Biochemist: Which surface of the target does this binder cover?

Structural biologist: A largely hydrophobic stretch of beta strands, with polar residues and loops around it. The target is the CRISPR-associated endoribonuclease Cas2 from the TACK group, and a 90-residue minibinder lays two helices against it.

Biochemist: The target sequence is: MQYILVYDVSEDDVRNKLRRLLEDYGAKRIQYSAFTAELEEPQLMEIMQKAERLLRGVNGSLIAIPVCSKDESKRISIGRRMEETTVF

The starting binder is: SSFDERILRVIDRLLADIAEAINDPEILAEDADEFEEFLDELEAILREIAREDPELAPEAQALLRRLRELQARIRAFRRREAAKKAKASH

Computed backbone of the complex, before any changes:
């Protein structure tokens, strides 16, 4: 499934670690804090778990927004799936 | 509503960043396809929020108007580039 991954983190060290984390899973950078990635659910969960550890104790967030590349899935699932995506 | 509100704030920031980036004609010439594809994805998200959440619909529609302006700027750039090719090949 296609995801848009966006982080908002002031701490440079944590931001760089999040960027490297996303790149390690094959995410493509669109702009400064925004990436796209084709991920399976286990891979997304690994990313969110690792991001949770990186964000512990700092003021910041990572949000994953599911965007299906298939027209029917894209139309139906976006709203409720977004609420189920882990955000720190 | 709080998750959808956070998504709208994220999209607001992304649209501002894209608007700034495409002011640079070199960036636009290199990345027009990627920006257009990304804007299409954001449009689907905003349409869904506008349809499903009446309290957030006005904000989602305001963002849709801004998004469509960016799409129009990219399409105008592409038309101008296509016209240059047509004249060069006469």
């Amino acid at each position: 499934m296609q995801y848009i991954l966006v982080y908002d983190v002031s701490e440079d060290d944590v931001r760089n670690k999040l960027r490297r984390l996303l790149e390690d899973y094959g995410a493509k950078r669109i702009q400064y804090s925004a990436f796209t990635a084709e991920l399976e659910e286990p891979q997304l969960m690994e990313i969110m778990q690792k991001a949770e550890r990186l964000l512990r104790g700092v003021n910041g967030s990572l949000i994953a927004i599911p965007v299906c590349s298939k027209d029917e899935s894209k139309r139906i699932s976006i709203g409720r799936r977004m609420e189920e995506t882990t955000v720190f | 509503s709080s998750f959808d509100e956070r998504i709208l704030r994220v999209i607001d920031r992304l649209l501002a960043d894209i608007a700034e980036a495409i002011n640079d004609p070199e960036i636009l010439a290199e990345d027009a396809d990627e920006f257009e594809e990304f804007l299409d994805e954001l449009e689907a998200i905003l349409r869904e929020i506008a349809r499903e959440d009446p309290e957030l619909a006005p904000e989602a529609q305001a963002l849709l108007r801004r998004l469509r302006e960016l799409q129009a700027r990219i399409r105008a750039f592409r038309r101008r580039e296509a016209a240059k090719k047509a004249k060069a090949s006469h």

How is each change to the binder judged?

Structural biologist: Against the baseline, meaning the best design so far. All structures and outcomes here come from computation, not from measurement.

Biochemist: What does the first round, E41L in helix 2, do?

Structural biologist: Predicted affinity increases. Glutamate rests against target V67, and leucine keeps that contact while adding target Q2 and T36. A nonpolar side chain probably suits this uncharged patch better. E41L joins the baseline.

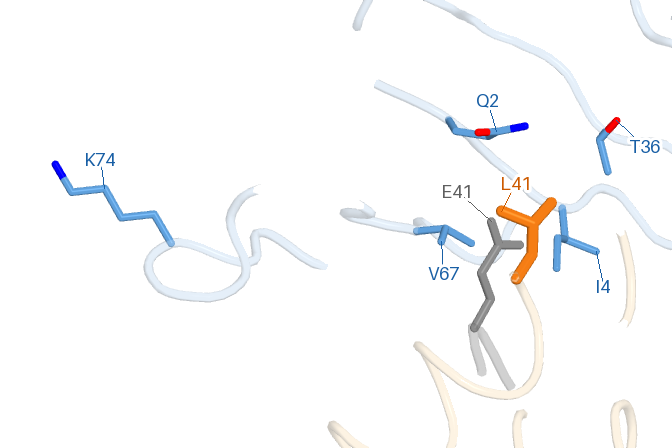
E41L, with the old side chain in gray, the new one in orange, and target residues including Q2, T36 and V67 in blue. Here and below, any dashes link polar atoms that lie close in one sampled model; some don't hold up in repeat predictions, and the text doesn't count them.

Biochemist: And E48Q, further along that helix?

Structural biologist: The calculation has no real preference. Glutamate has no stable target contact in this baseline, while glutamine leans on target R75. That brings no evident benefit, so E48 stays.

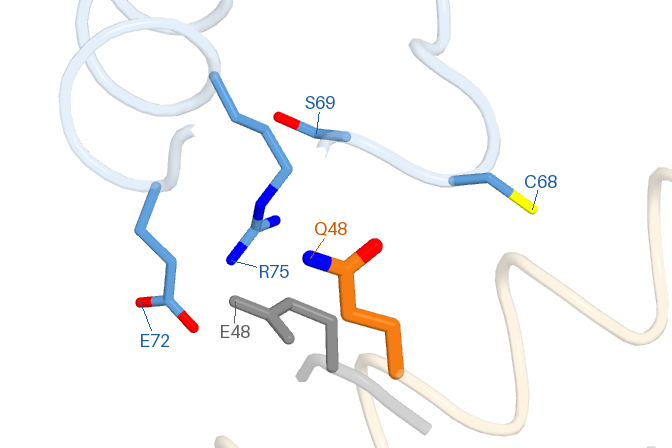
E48Q near target S69, E72 and R75.

Biochemist: What about I7V in helix 1 together with F35Y in helix 2?

Structural biologist: Predicted affinity increases greatly, and both are carried forward. Valine sits against target I65, as isoleucine does. Tyrosine gives up phenylalanine's faint contact with target Q31, and binder L14 eases off target V6. These contacts don't explain the gain, and neither change can be credited alone.

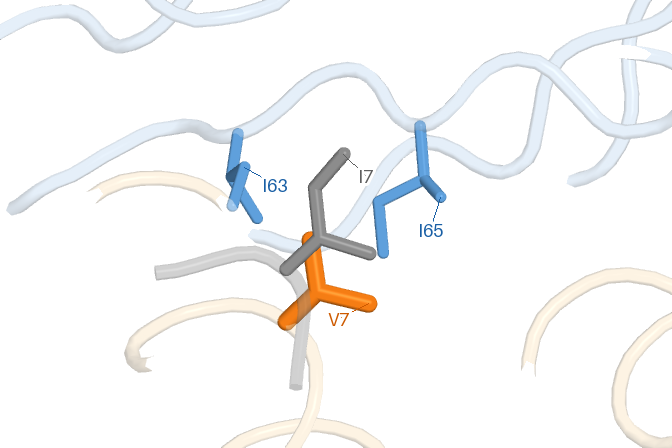
I7V beside target I63 and I65.

Biochemist: How does L14F, in helix 1, fare?

Structural biologist: It is strongly disfavored by the calculation. Leucine only grazes target V6, Q31 and A34, whereas phenylalanine presses against them, and binder F38 loses target T36. The ring may crowd the interface, so more contact need not mean a better fit.

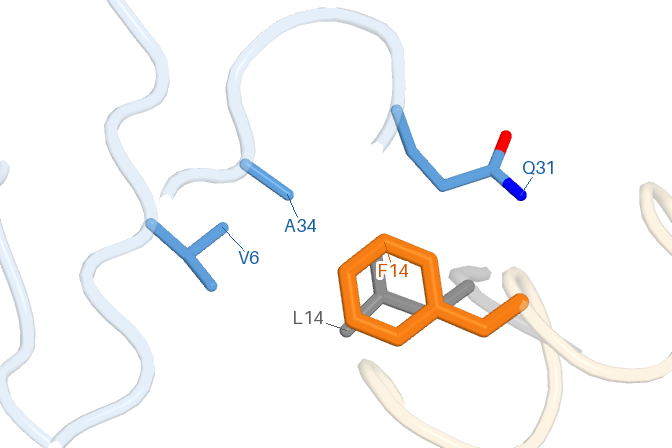
L14F with target V6, Q31 and A34.

Biochemist: What happens with F38I in helix 2?

Structural biologist: By the model, the design is much less likely to bind. Phenylalanine spans target I4, I30, Q31 and T36, but isoleucine reaches only I4 and I30. Binder L41 picks up target I4, apparently too little to replace the broad ring.

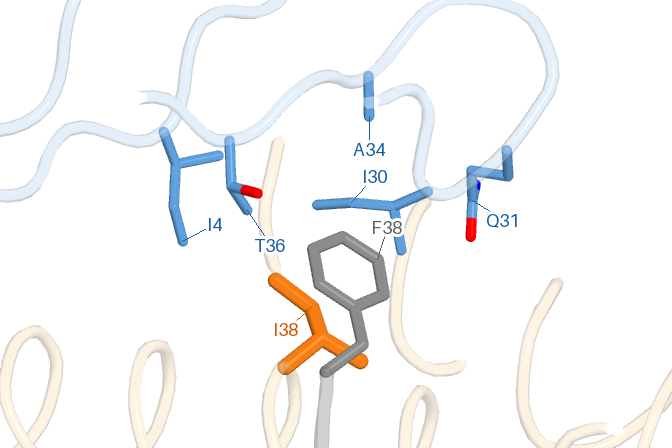
F38I among target I4, I30, Q31 and T36.

Biochemist: And I45S, on the same helix?

Structural biologist: Predicted affinity decreases. Isoleucine covers target I65 and V67, while serine hardly reaches I65. Elsewhere, binder E37 gains a salt bridge to target K28, binder F38 trades target T36 for A34, and binder L41 gains target I4. The lost hydrophobic cover seems to outweigh those additions.

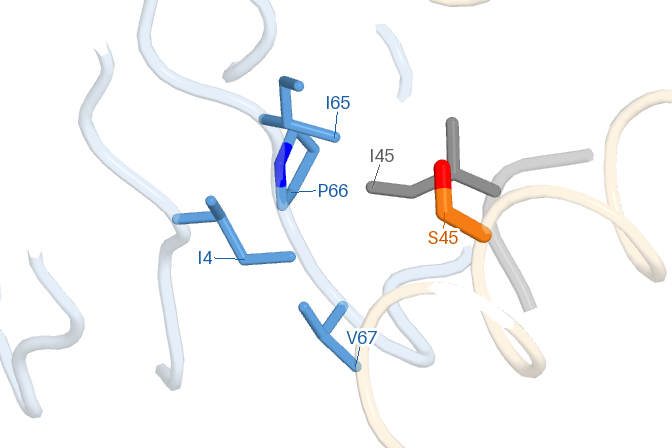
I45S near target I4, I65 and V67.

Biochemist: What does I45R do there?

Structural biologist: Predicted affinity is about level, so isoleucine stays. Arginine loses target V67 but still lies against I65. Its long carbon stem plausibly supplies packing that serine cannot.

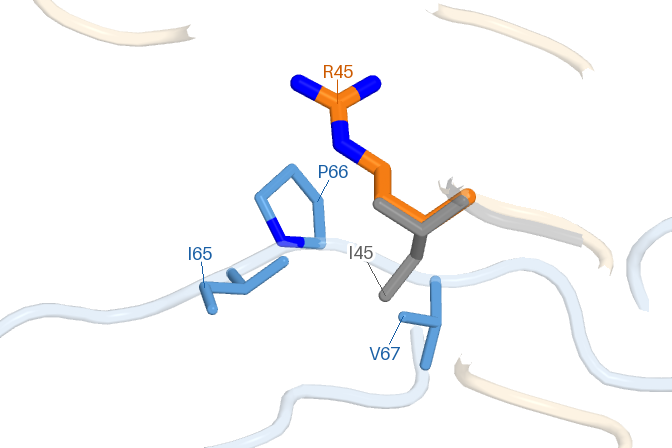
I45R by target I65 and V67, with the old binder laid onto the new pose.

Biochemist: What about V7L in helix 1?

Structural biologist: The calculation heavily disfavors it. Valine nestles against target I65, but with leucine the model cannot place the binder reliably. Side-chain shape may matter, though there are no trustworthy new contacts to show how.

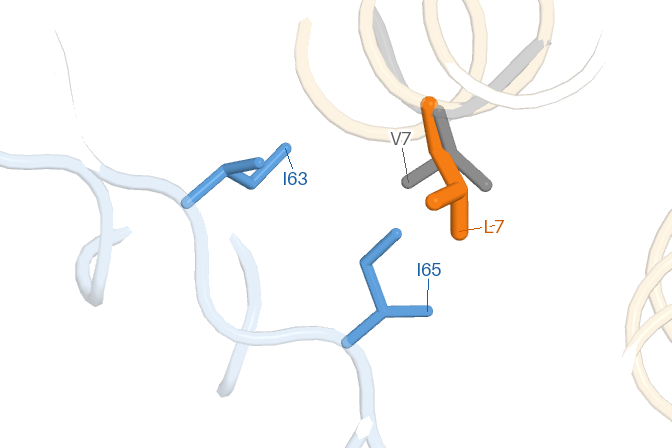
V7L overlaid on the earlier pose, beside target I63 and I65.

Biochemist: And F3H with I18Q, both in helix 1?

Structural biologist: Predicted affinity decreases sharply. Phenylalanine lies against target I63 and E83, whereas histidine merely brushes target I63 and S77. Glutamine loses isoleucine's light touch on target Q31, and binder F38 loses target T36. This round alone cannot divide the cost between the changes.

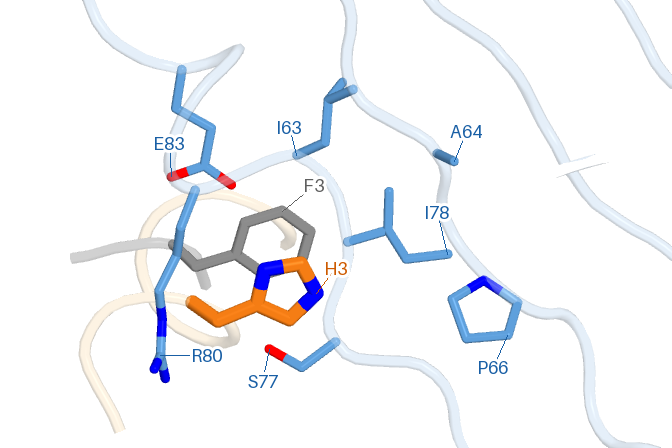
F3H among target I63, S77 and E83.

Biochemist: What does F3H do by itself?

Structural biologist: The design is less likely to bind, by the model, though the drop is smaller. Again, packing against target I63 and E83 shrinks to a glancing contact with I63, probably because histidine is smaller and more polar. The comparison suggests I18Q adds its own penalty in the pair. Neither is kept.

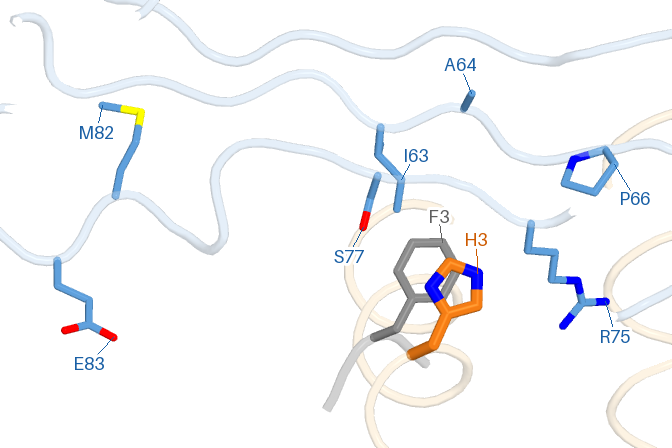
F3H with target I63, M82 and E83.

Biochemist: How about D17Y, also in helix 1?

Structural biologist: It is strongly disfavored by the calculation. Aspartate only skims target Q31, yet the tyrosine variant has no dependable bound arrangement. The ring may be too bulky here, but the contacts cannot settle that.

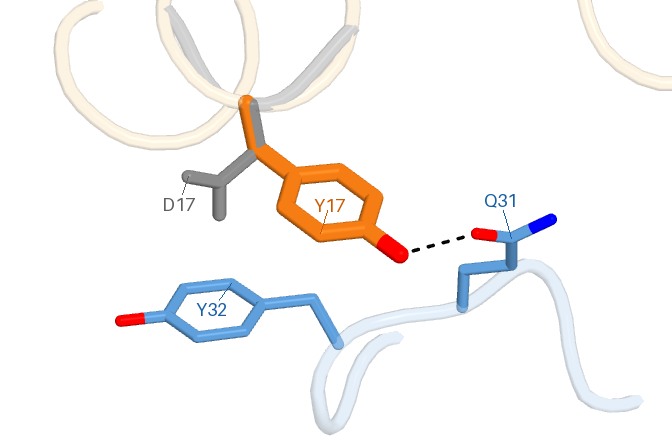
D17Y near target Q31 and Y32.

Biochemist: Back at position 7, what comes of V7F?

Structural biologist: A large decrease in predicted affinity. Valine's contact with target I65 gives way to an uncertain placement of the whole binder. As with leucine, a wide side chain may be hard to accommodate.

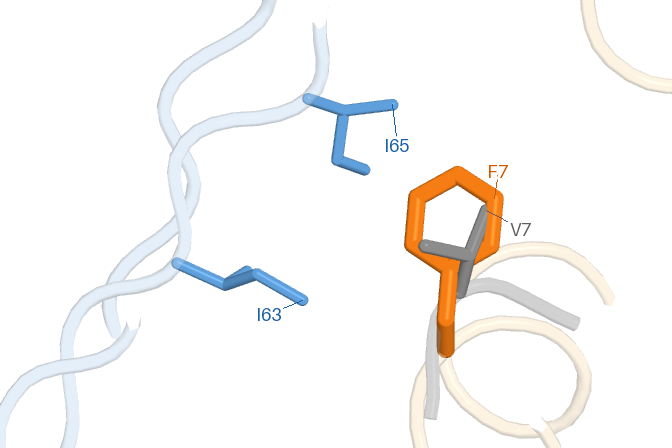
V7F superimposed on the earlier pose, with target I63 and I65.

Biochemist: And E34D in helix 2?

Structural biologist: The calculation favors it, and it enters the baseline. Glutamate scarcely meets target K28, whereas aspartate forms a salt bridge with it. Since the charge is the same, the shorter side chain presumably positions its carboxylate better.

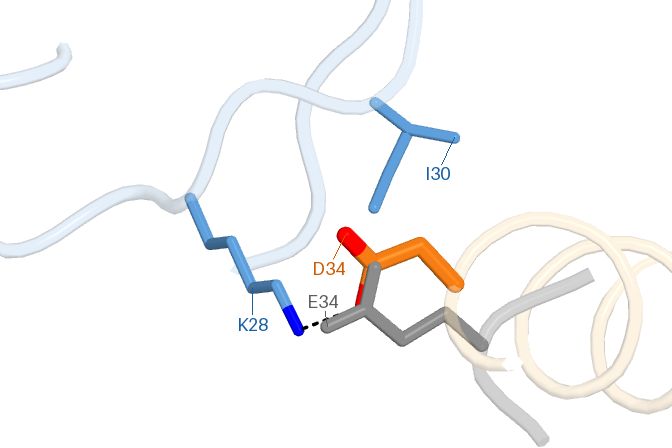
E34D beside target K28 and I30.

Biochemist: What does V7K do in helix 1?

Structural biologist: By the model, binding is about as likely as before, and valine stays. Lysine keeps the contact with target I65, while binder F3 gains target P66 and binder V10 gains target I65. Length alone is evidently no obstacle: a flexible, unbranched chain may fit where leucine and phenylalanine do not.

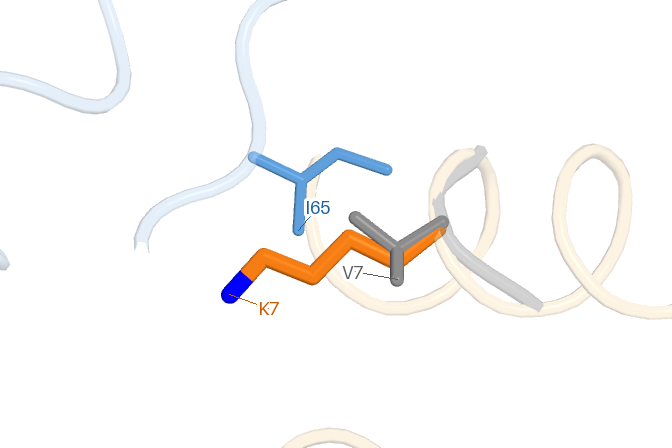
V7K at target I65, with the old binder laid onto the new pose.

Biochemist: And V10F, a turn further along?

Structural biologist: Predicted affinity decreases steeply. Valine sits on target V6, and phenylalanine keeps that while reaching target I63. The added contact doesn't explain the loss, though the ring might wedge the helix out of position.

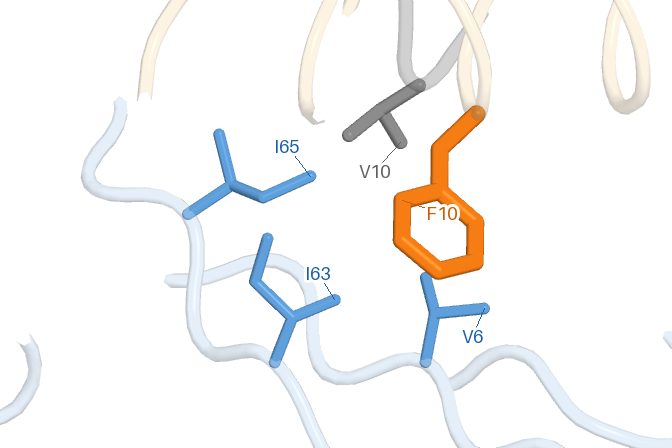
V10F with target V6, I63 and I65.

Biochemist: How does I18H, in the same helix, turn out?

Structural biologist: The model finds it far less likely to bind. Histidine replaces a slight contact with target Q31 by a hydrogen bond to it. That bond may not repay the cost of taking polar groups out of water.

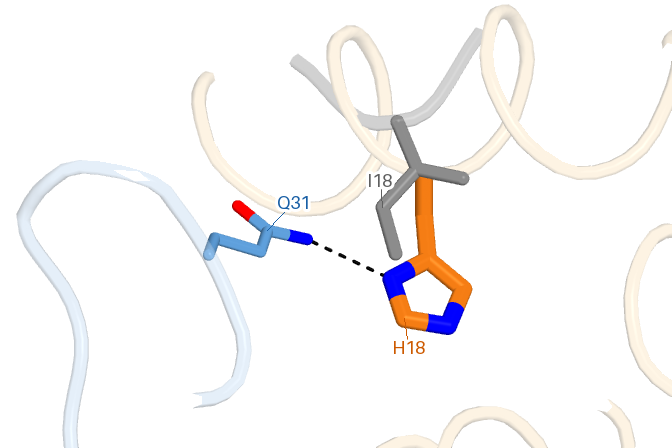
I18H next to target Q31.

Biochemist: What about F38Q in helix 2?

Structural biologist: Predicted affinity decreases greatly. Phenylalanine's spread across target I4, I30, Q31 and T36 gives way to a complex the model cannot settle. Together with F38I, this suggests the site needs both breadth and hydrophobicity.

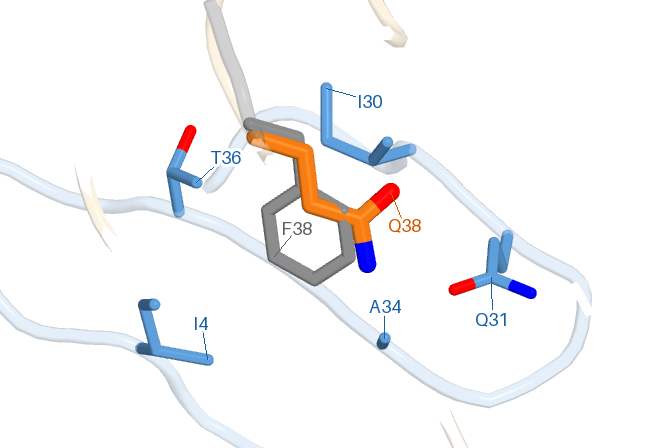
F38Q overlaid on the earlier pose, among target I4, I30, Q31 and T36.

Biochemist: And R6F in helix 1?

Structural biologist: The calculation disfavors it by a wide margin. Arginine and phenylalanine both lie against target I63, so the contacts leave this result unexplained.

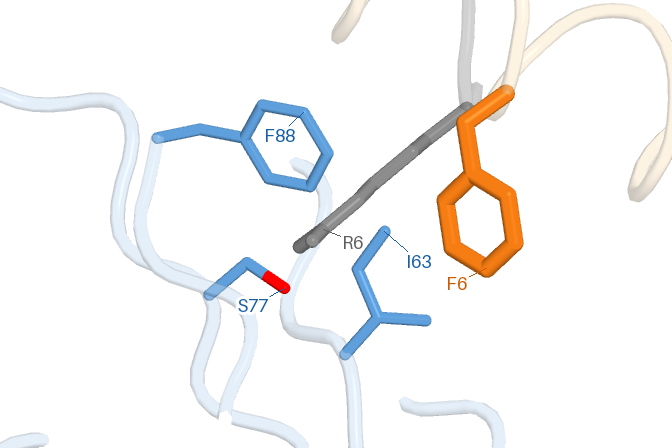
R6F near target I63, S77 and F88.

Biochemist: What does I18L do in that helix?

Structural biologist: Predicted affinity increases, and the change is kept. Leucine, like isoleucine, only grazes target Q31, but binder Y35 now settles against target I30. The benefit may be indirect, through how the helices sit together.

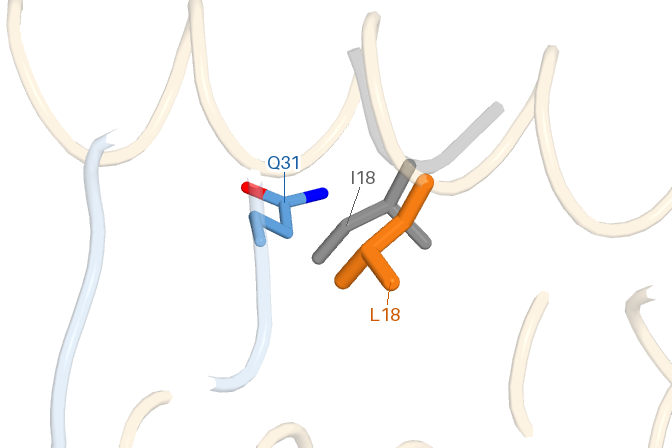
I18L beside target Q31.

Biochemist: Which design comes out best overall?

Structural biologist: The one carrying I7V, I18L, E34D, F35Y and E41L. Its predicted affinity is far above the start's, and its interface is modelled with confidence.

Its sequence is: SSFDERVLRVIDRLLADLAEAINDPEILAEDADDYEEFLDLLEAILREIAREDPELAPEAQALLRRLRELQARIRAFRRREAAKKAKASH

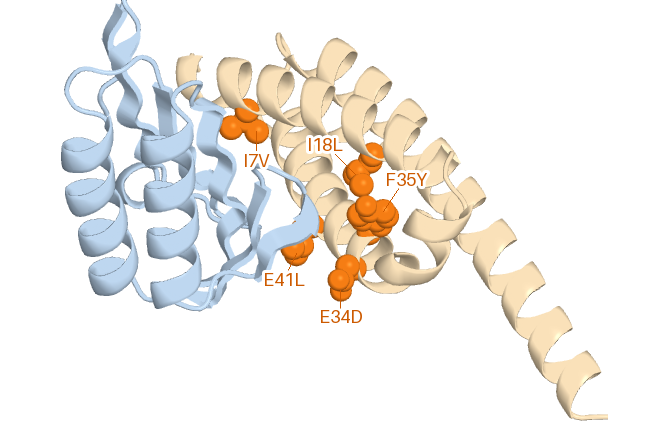
The final complex, with the target pale blue, the binder pale orange, and side chains that differ from the start as orange spheres.

Biochemist: So what does this target want from a binder?

Structural biologist: The predictions favor closely fitted hydrophobic side chains over its strands. From helix 1, binder F3, V7 and V10 cover target I63, I65 and V6, respectively. From helix 2, the broad ring of F38 covers target I4, I30 and T36, supported by binder Y35, L41, L42 and I45. Leucine is preferred at 41 and 18, and position 45 seems to need enough carbon chain to reach target I65.

Around that core, the favored design sets acids against basic residues: binder D34 with target K28, binder D4 and E48 with target R75, and binder E52 with target K70. Of these, only aspartate at 34 has an isolated benefit.

The calculations argue against aromatic rings at binder positions 6, 7, 10, 14 and 17, leucine at 7, serine at 45, polar replacements at 18, and giving up phenylalanine at 3 or 38. Long, flexible charged residues are tolerated at 7 and 45 without a gain. Overall, the predictions favor a matching shape over simply adding contacts.